# Designing a nanobody against a DUF218 domain

An arginine on one of the target's helices stood out at this site, because its side chain offered both a charged tip for salt bridges and a long stem for packing. The target was a DUF218 domain-containing protein from Ceratobasidiaceae, and the binder was a nanobody. Every structure and outcome here was computed, and none was measured.

Target sequence: MDHLIMVPGHAIWKGGDPSEYEKDSEWVLDVAQAGRGNPKAFYAHIAKGAELALADKNSLLVFSGGQTRKPTHLTEAQSYLSLALASKLLPTTSSDTFLRATTEDFALDSYQNLIFSIARFKERTGRYPNRITVVGFGVKKQRFEKLHARAIRWPVKSFSYVGVDVVDQVDLEVAEDGEHKNGFIPYMHDLYGCHDFLAAKRRSRNSAARFHPYYTSAPELVGLLDWCPPSRHLLFSGPLPWSRRA

Starting nanobody: QVQLVESGGGLVQAGGSLRLACIASGRRASRYDRAWFRQAPGKEREFVAAINSIDGSTYYGESVKGRFTISRDNAKNTVYLQMNRLKPEDTAVYFCAADRVIFLFFERGEDIDFWGQGTQVTVSS

The two are predicted to dock like this:
Amino acid sequence: MDHLIMVPGHAIWKGGDPSEYEKDSEWVLDVAQAGRGNPKAFYAHIAKGAELALADKNSLLVFSGGQTRKPTHLTEAQSYLSLALASKLLPTTSSDTFLRATTEDFALDSYQNLIFSIARFKERTGRYPNRITVVGFGVKKQRFEKLHARAIRWPVKSFSYVGVDVVDQVDLEVAEDGEHKNGFIPYMHDLYGCHDFLAAKRRSRNSAARFHPYYTSAPELVGLLDWCPPSRHLLFSGPLPWSRRA
Amino acid sequence: QVQLVESGGGLVQAGGSLRLACIASGRRASRYDRAWFRQAPGKEREFVAAINSIDGSTYYGESVKGRFTISRDNAKNTVYLQMNRLKPEDTAVYFCAADRVIFLFFERGEDIDFWGQGTQVTVSS
């Protein structure tokens, strides 16, 4: 396997009737997510990730997202995989496809979705990926391509972001302004999400005190995992398994 | 989506000064980092200067540091390159560039989304 397909989680499916996936009541949502049709998008991301994994026998599908909601012990990643299986998006009779899906259960933000999924890929396959495909909301494409992938010096030609949006009249300008203000600008100021505002958000999402194993299971990444520069635009320059110096 | 138009190039004697301008237009152009690159005949494109779209931080290539100054006028969507103490080695076509984050890759230029057509700067000895 050489291709990481990563689907970042945005909420937690409660594990009810999979045919009811569109209903907000089937999910543990933040207040900002309620009443916006977001569950349709979550399912669409899961389905696209499954489709891409079925089309590439050298891929590992990773659902990524930790235990980010207080009323449940489930992780975003586990809930996404559960919905994929319950909805029969991954065939149970195909060992190649079934064995090629897993969860990354520790990420607390979009930067960690990326770096932890790379570590998880190493855990499952014994090697780092050569190519990454991320499936998510279209408005987050530049956050992943221009900030997150660049922060870890991932080769541009080997990184793809597949935006999947549902048709229900997303106000493009409102969504773009929200992403700019609440996603892109914060990560411009803090590439690794480890200072002030982003650090506080990361801590608040880990009330269950779950700590990742990647210092042990992906030791080549320890320098990057510990990197939190005082100068918020200073790139990590140490060795990486996919690196040549940028 | 974003269009860039350079101006201000020309012929100048060594030791002289020149000011380039780059006007941006297009949807949400103010959200893009802006930069100058240059290319002399037979050479690779070289990073000159960049300015961050959010906090206005500036970055310079080693060969121009201390001599060139990048600045911006947000009201006009215009970025300037003030070039002082010009040398014959500064002779090149100067390109304006725009991307969401230039300072992460300012030595390479390969991932930059938008480029201007360039303006010629010639420094006579």

Numbering runs sequentially along each chain rather than by an antibody scheme. Residues numbered above 125 always belong to the target, and the rest mentioned here are the binder's.

At the start, the binder's CDR1 loop faced the acidic Glu176 and Asp177, CDR2 rested on Ile185 and Met188, and CDR3 covered that arginine, Arg150, along with Lys146 and nearby hydrophobic residues.

## Trial 1: Arg31Ser/Leu104Phe/Phe105Tyr

Arg31 in CDR1 formed a salt bridge with target Asp177 and lay against His180. In CDR3, Leu104 and Phe105 both rested on Arg150, and Leu104 also met Leu191 and Leu235. The variant was predicted to lose much of its affinity. No reliable complex emerged, so the damage could not be traced to one change.

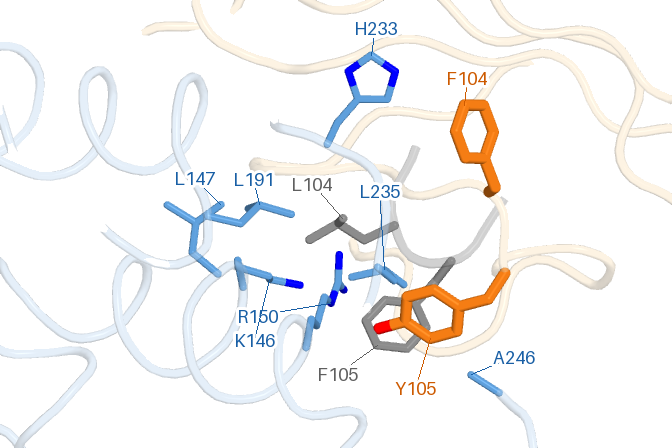
Leu104Phe and Phe105Tyr are overlaid on the earlier pose near target Arg150, Leu191 and Leu235, with old side chains gray, new ones orange and target residues blue. In every panel, a dashed line is a polar contact in that particular model; the text goes by what most predictions agree on, which may be fewer bonds.

## Trial 2: Arg31Trp/Arg108Leu/Asp111Glu

Arg31 paired with target Asp177. In CDR3, Arg108 had no lasting contact, while Asp111 touched Val156 and made a backbone hydrogen bond with Lys146. Predicted binding resembled that of the starting design, which was kept. Trp31 lay across Glu176, Asp177 and His180, perhaps replacing the salt bridge with packing. Leu108 only grazed Arg150, and Glu111 repeated the aspartate's contacts.

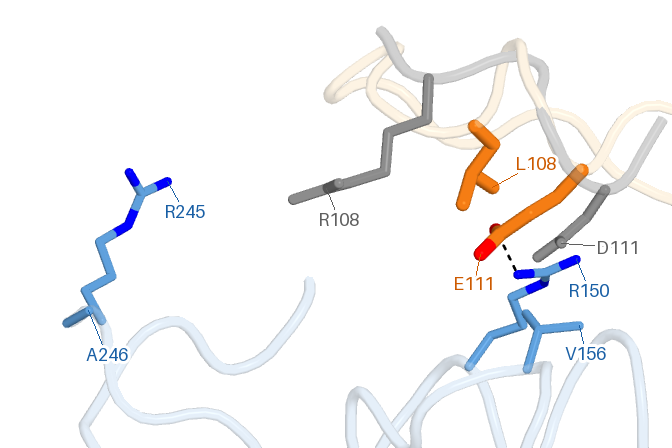
Asp111Glu and Arg108Leu are shown near target Arg150 and Val156.

## Trial 3: Arg27Trp/Asn52Ser

Arg27 in CDR1 formed a salt bridge with target Glu176, and Asn52 in CDR2 brushed Met188. The variant's predicted affinity increased, making it the best design so far. Trp27 spread over Leu172, Glu173 and Glu176, while Arg31 took up a salt bridge with Glu176. Ser52 made no lasting contact. The broad indole ring was the likelier contributor, though neither change was tested alone.

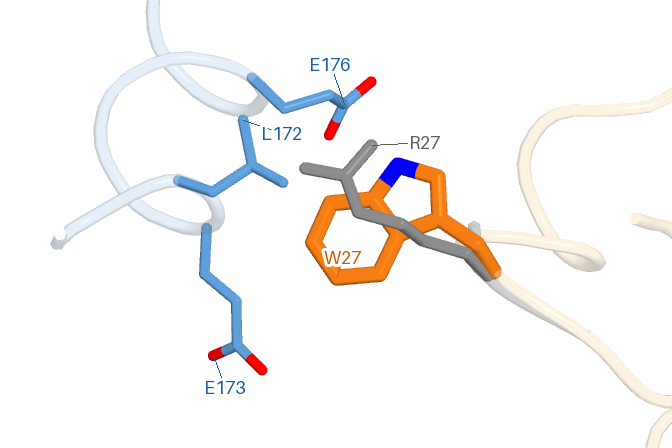
Arg27Trp is shown beside target Leu172, Glu173 and Glu176, with the old binder overlaid on the new pose.

## Trial 4: Ala29Leu/Asp111Glu

Ala29 in CDR1 had no stable contact, and Asp111 met target Lys146 and Val156. The variant lost affinity in the prediction and was set aside. The longer Glu111 gained a salt bridge with Arg150, but Leu29 found no partner and binder Tyr32 lost its hydrogen bond to Gln142. The leucine may have disturbed CDR1.

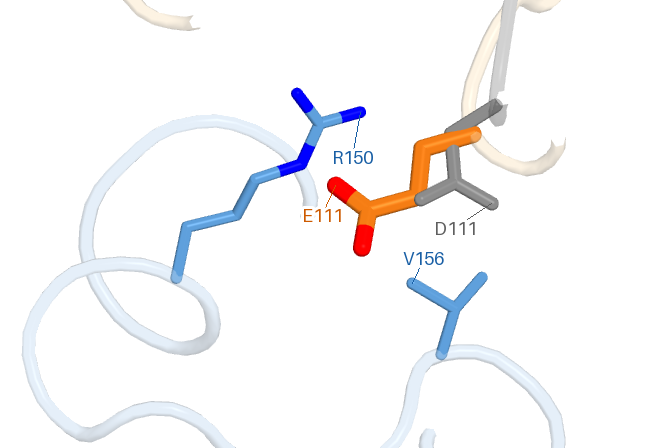
Asp111Glu is shown with target Arg150 and Val156.

## Trial 5: Arg31Trp/Ile54Val/Arg108Asp

Arg31 now bridged to both target Glu176 and Asp177, Ile54 in CDR2 rested on Ile185 and Met188, and Arg108 had no steady partner. Computed binding resembled that of the best design so far, which stayed in place. Trp31 again covered the acidic pair and His180, Val54 met Met188 and His189, and Asp108 found no partner. Gains and losses may have balanced.

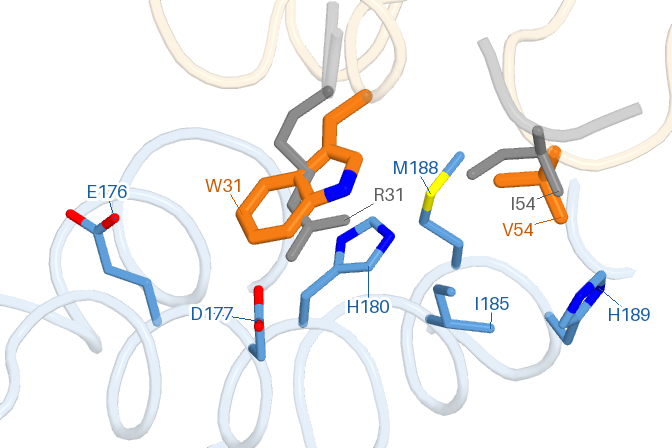
Arg31Trp and Ile54Val are shown with target Glu176, Asp177, His180, Met188 and His189.

## Trial 6: Arg31Trp/Phe103Ser/Asp111Glu

Arg31 held the target's acidic pair and Asp111 met Lys146 and Val156, while Phe103 in CDR3 no longer had a stable contact. Predicted affinity increased, and all three changes were carried forward. Trp31 packed as before, Glu111 bridged to Arg150, and Ser103 lightly touched Met188, Arg232 and His233. In CDR2, Asp55 gained a salt bridge with Arg232, and Tyr59 a hydrogen bond to His233. Removing the bulky phenylalanine may have let CDR2 settle, but its effect was not isolated.

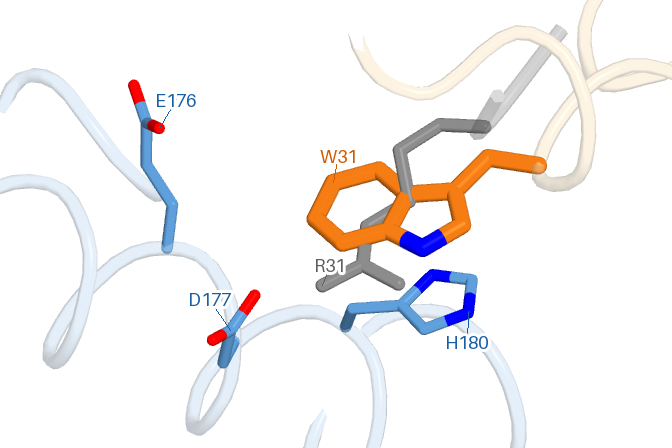
Arg31Trp is shown against target Glu176, Asp177 and His180.

## Trial 7: Trp27Arg/Trp31Tyr

Trp27 lay on target Glu173, and Trp31 on Glu176, Asp177 and His180. The variant was predicted to lose affinity and was dropped. Arg27 bridged to Glu173 and Glu176, while Tyr31 hydrogen-bonded to Asp177 and still met His180. The CDR2 links to Arg232 and His233 disappeared. Despite its charge, this patch seemed to favor broad rings over extra polar bonds.

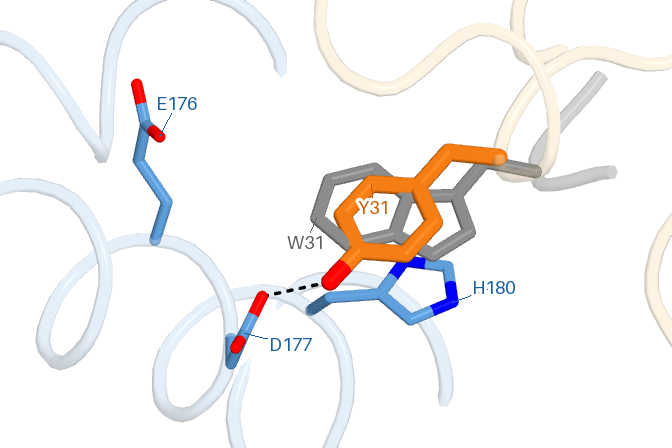
Trp31Tyr is shown with target Glu176, Asp177 and His180.

## Trial 8: Leu104Arg/Asp113Leu

Leu104 sat against target Met188, Leu191 and Arg232, and Asp113 in CDR3 formed a salt bridge with Lys146. Predicted binding trailed far behind that of the best design so far, and no dependable pose was found. Placing a charge on a largely hydrophobic patch and removing the lysine's partner were both plausible causes.

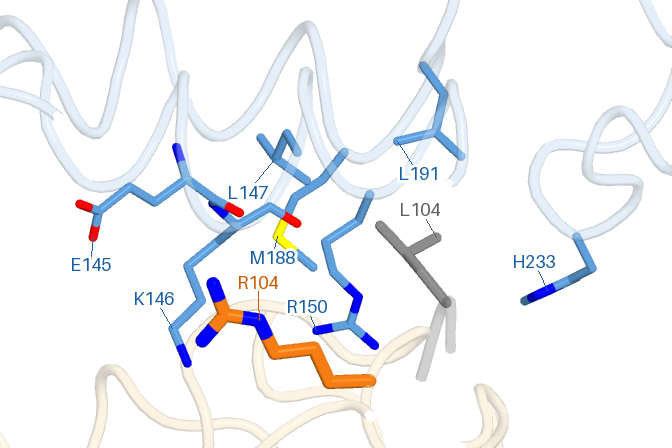
Leu104Arg is overlaid on the earlier pose near target Arg150, Met188 and Leu191.

## Trial 9: Arg28Gly/Ile54Ser/Phe106Trp

Arg28 in CDR1 bridged to target Glu176 and Asp177 and hydrogen-bonded to the Glu173 backbone. Ile54 rested on Met188 and His189, while Phe106 in CDR3 had no steady partner. Computed affinity decreased sharply. None of the new residues held the target, and Asp55 and Tyr59 lost their contacts too. Glycine and serine probably removed anchors from two loops at once.

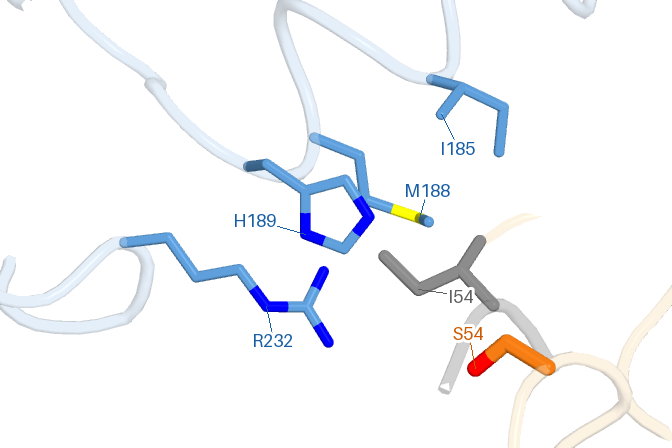
Ile54Ser is shown near target Ile185, Met188, His189 and Arg232.

## Trial 10: Ser52Asp/Arg100Asn/Asp113Ser

Ser52 grazed target Arg232, and Asp113 paired with Lys146. Arg100 in CDR3 hydrogen-bonded to Gln142 and His180 while lying on Phe184. The variant was predicted to lose much of its affinity, and it gave no trustworthy complex. Asparagine was probably too short to span the arginine's partners, and serine could not form a salt bridge.

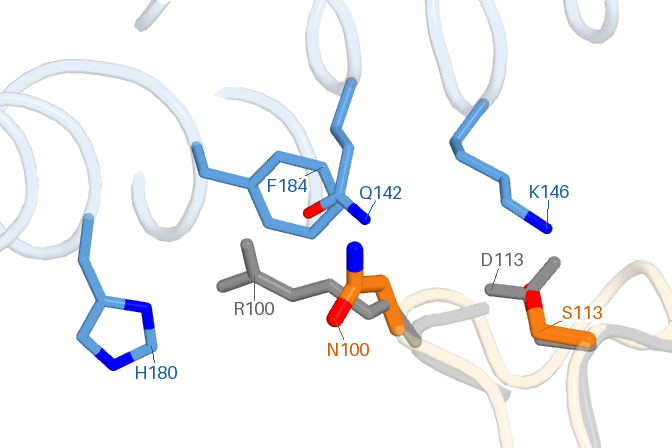
Arg100Asn and Asp113Ser are overlaid on the earlier pose near target Gln142, Lys146, His180 and Phe184.

## Trial 11: Trp27His/Ser52Val/Glu111Asn

Trp27 lay on target Glu173, Ser52 brushed Arg232, and Glu111 bridged to Arg150. Modelled binding trailed that of the best design so far. His27 contacted Glu176 instead, and Val52 still only brushed Arg232. Asn111 made backbone hydrogen bonds but no salt bridge, and Tyr59 left His233. The smaller ring and the lost charge may both have mattered.

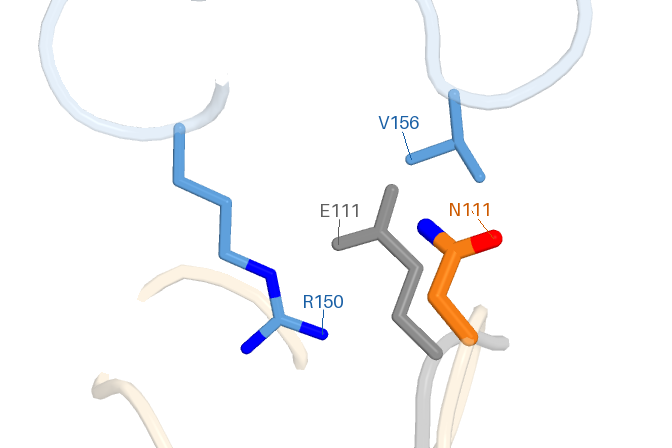
Glu111Asn is shown with target Arg150 and Val156.

## Trial 12: Asp55Asn/Phe105Tyr

Asp55 paired with target Arg232, and Phe105 nestled against Arg150, Leu191 and Leu235. Predicted affinity decreased, so neither change was kept. Neutral Asn55 lost its partner, and Tyr105 no longer met Leu191. The salt bridge may have steadied CDR2, and a hydroxyl probably suited the leucine patch poorly.

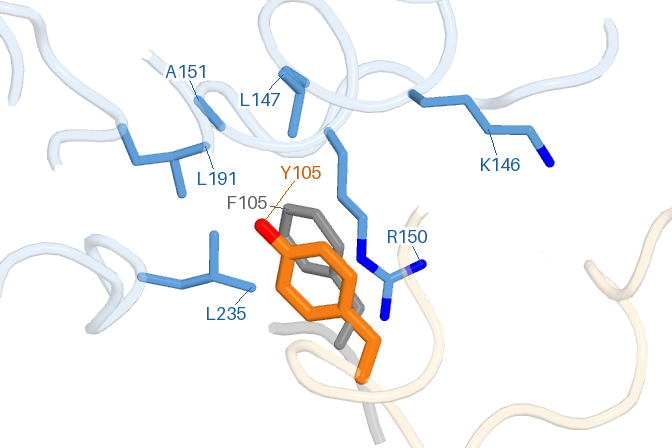
Phe105Tyr is shown near target Arg150, Leu191 and Leu235.

## Trial 13: Asp33Asn/Arg100Tyr

Asp33 in CDR1 grazed target Met188, and Arg100 linked Gln142, His180 and Phe184. The variant suffered a large loss of predicted affinity. Asn33 behaved like the aspartate, whereas Tyr100 lay on Lys146 and Phe184 with neither hydrogen bond. The binder shifted and several CDR1 contacts broke, suggesting that the arginine had helped set its orientation.

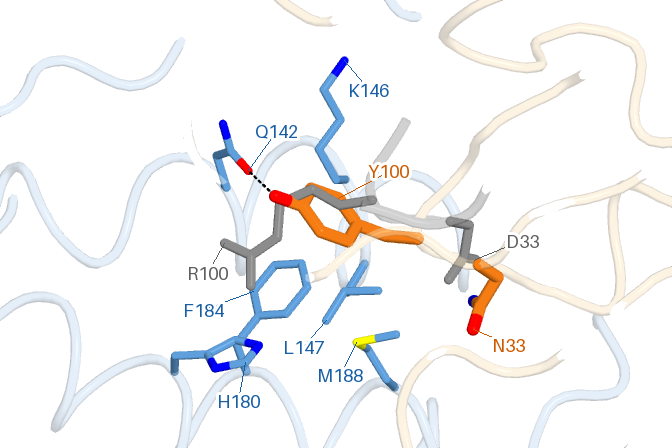
Arg100Tyr and Asp33Asn are shown with target Gln142, Lys146, His180, Phe184 and Met188.

## Trial 14: Ile54Val/Phe106Trp

Ile54 rested on target Met188 and His189, and Phe106 had no lasting contact. Predicted binding surpassed that of the best design so far, and both changes were adopted. Val54 kept the same partners, and Trp106 found none. Binder Arg108 newly lay against Leu235 and Arg153, despite sharing the latter's charge. CDR3 may have rearranged, but the contacts did not clearly explain the gain.

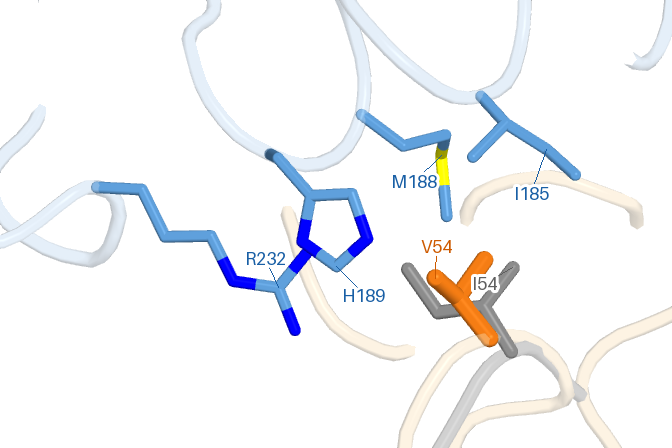
Ile54Val is shown near target Ile185, Met188, His189 and Arg232.

## Trial 15: Arg28Asn/Ser57Tyr/Asp113Trp

Arg28 bridged to target Asp177 and Asp113 to Lys146, while Ser57 in CDR2 brushed Arg232. Computed affinity decreased steeply, and the variant was discarded. Asn28 only grazed Glu176, Tyr57 had no steady partner, and Trp113 lay on Gln142 and Lys146. The added packing apparently could not replace two salt bridges.

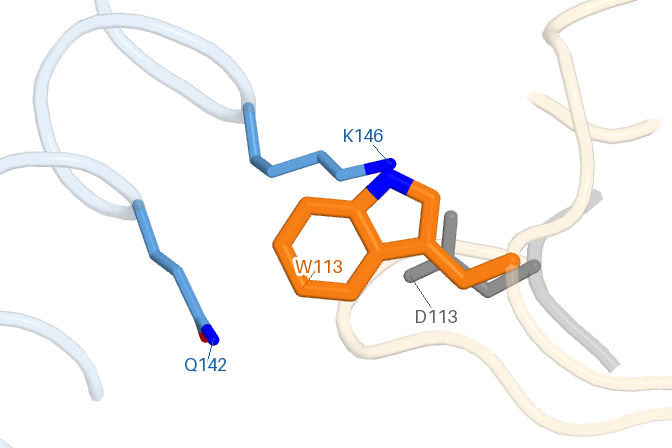
Asp113Trp is shown with target Gln142 and Lys146.

## The final design

The best design overall came from trial 14 and carried Arg27Trp/Arg31Trp/Asn52Ser/Ile54Val/Phe103Ser/Phe106Trp/Asp111Glu. It was predicted to bind far better than the starting nanobody, with a confidently modelled interface.

Final nanobody: QVQLVESGGGLVQAGGSLRLACIASGWRASWYDRAWFRQAPGKEREFVAAISSVDGSTYYGESVKGRFTISRDNAKNTVYLQMNRLKPEDTAVYFCAADRVISLFWERGEEIDFWGQGTQVTVSS

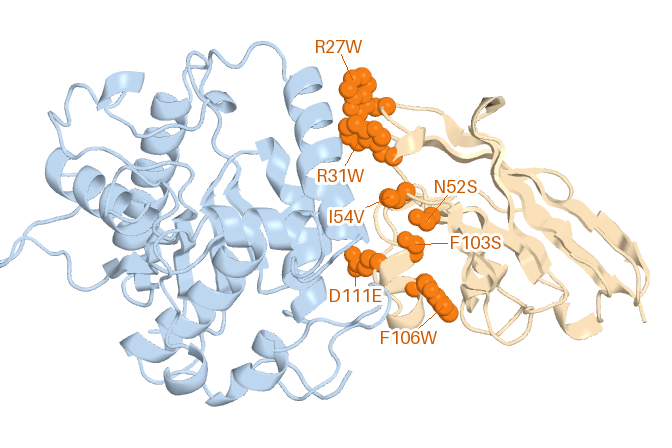
The whole final complex is shown with the target pale blue, the binder pale orange and side chains that differ from the start as orange spheres.

## What this target wants from a binder

Because changes always came in groups, the lessons for single positions were inferences. On the target's acidic helix, the predictions favored tryptophans at binder positions 27 and 31, with Arg28 retained to pair with Asp177. They also favored Arg100 for joining Gln142, His180 and Phe184.

Nonpolar side chains suited the hydrophobic surface, with Val54 on Met188 and His189, Val101 on Leu147 and Phe184, Leu104 on Met188 and Leu191, and Phe105 on Arg150, Leu191 and Leu235. Acidic ones suited the positive charges, with Asp55 at Arg232 and both Asp99 and Asp113 at Lys146. The case for Glu111 was less clear, since its salt bridge was not a steady feature of the final complex.

The predictions argued against replacing Arg28, Arg100, Leu104 or Asp113, since every variant that altered one of them fared far worse. They also disfavored neutralizing Asp55 or adding polar groups at positions 54 and 105.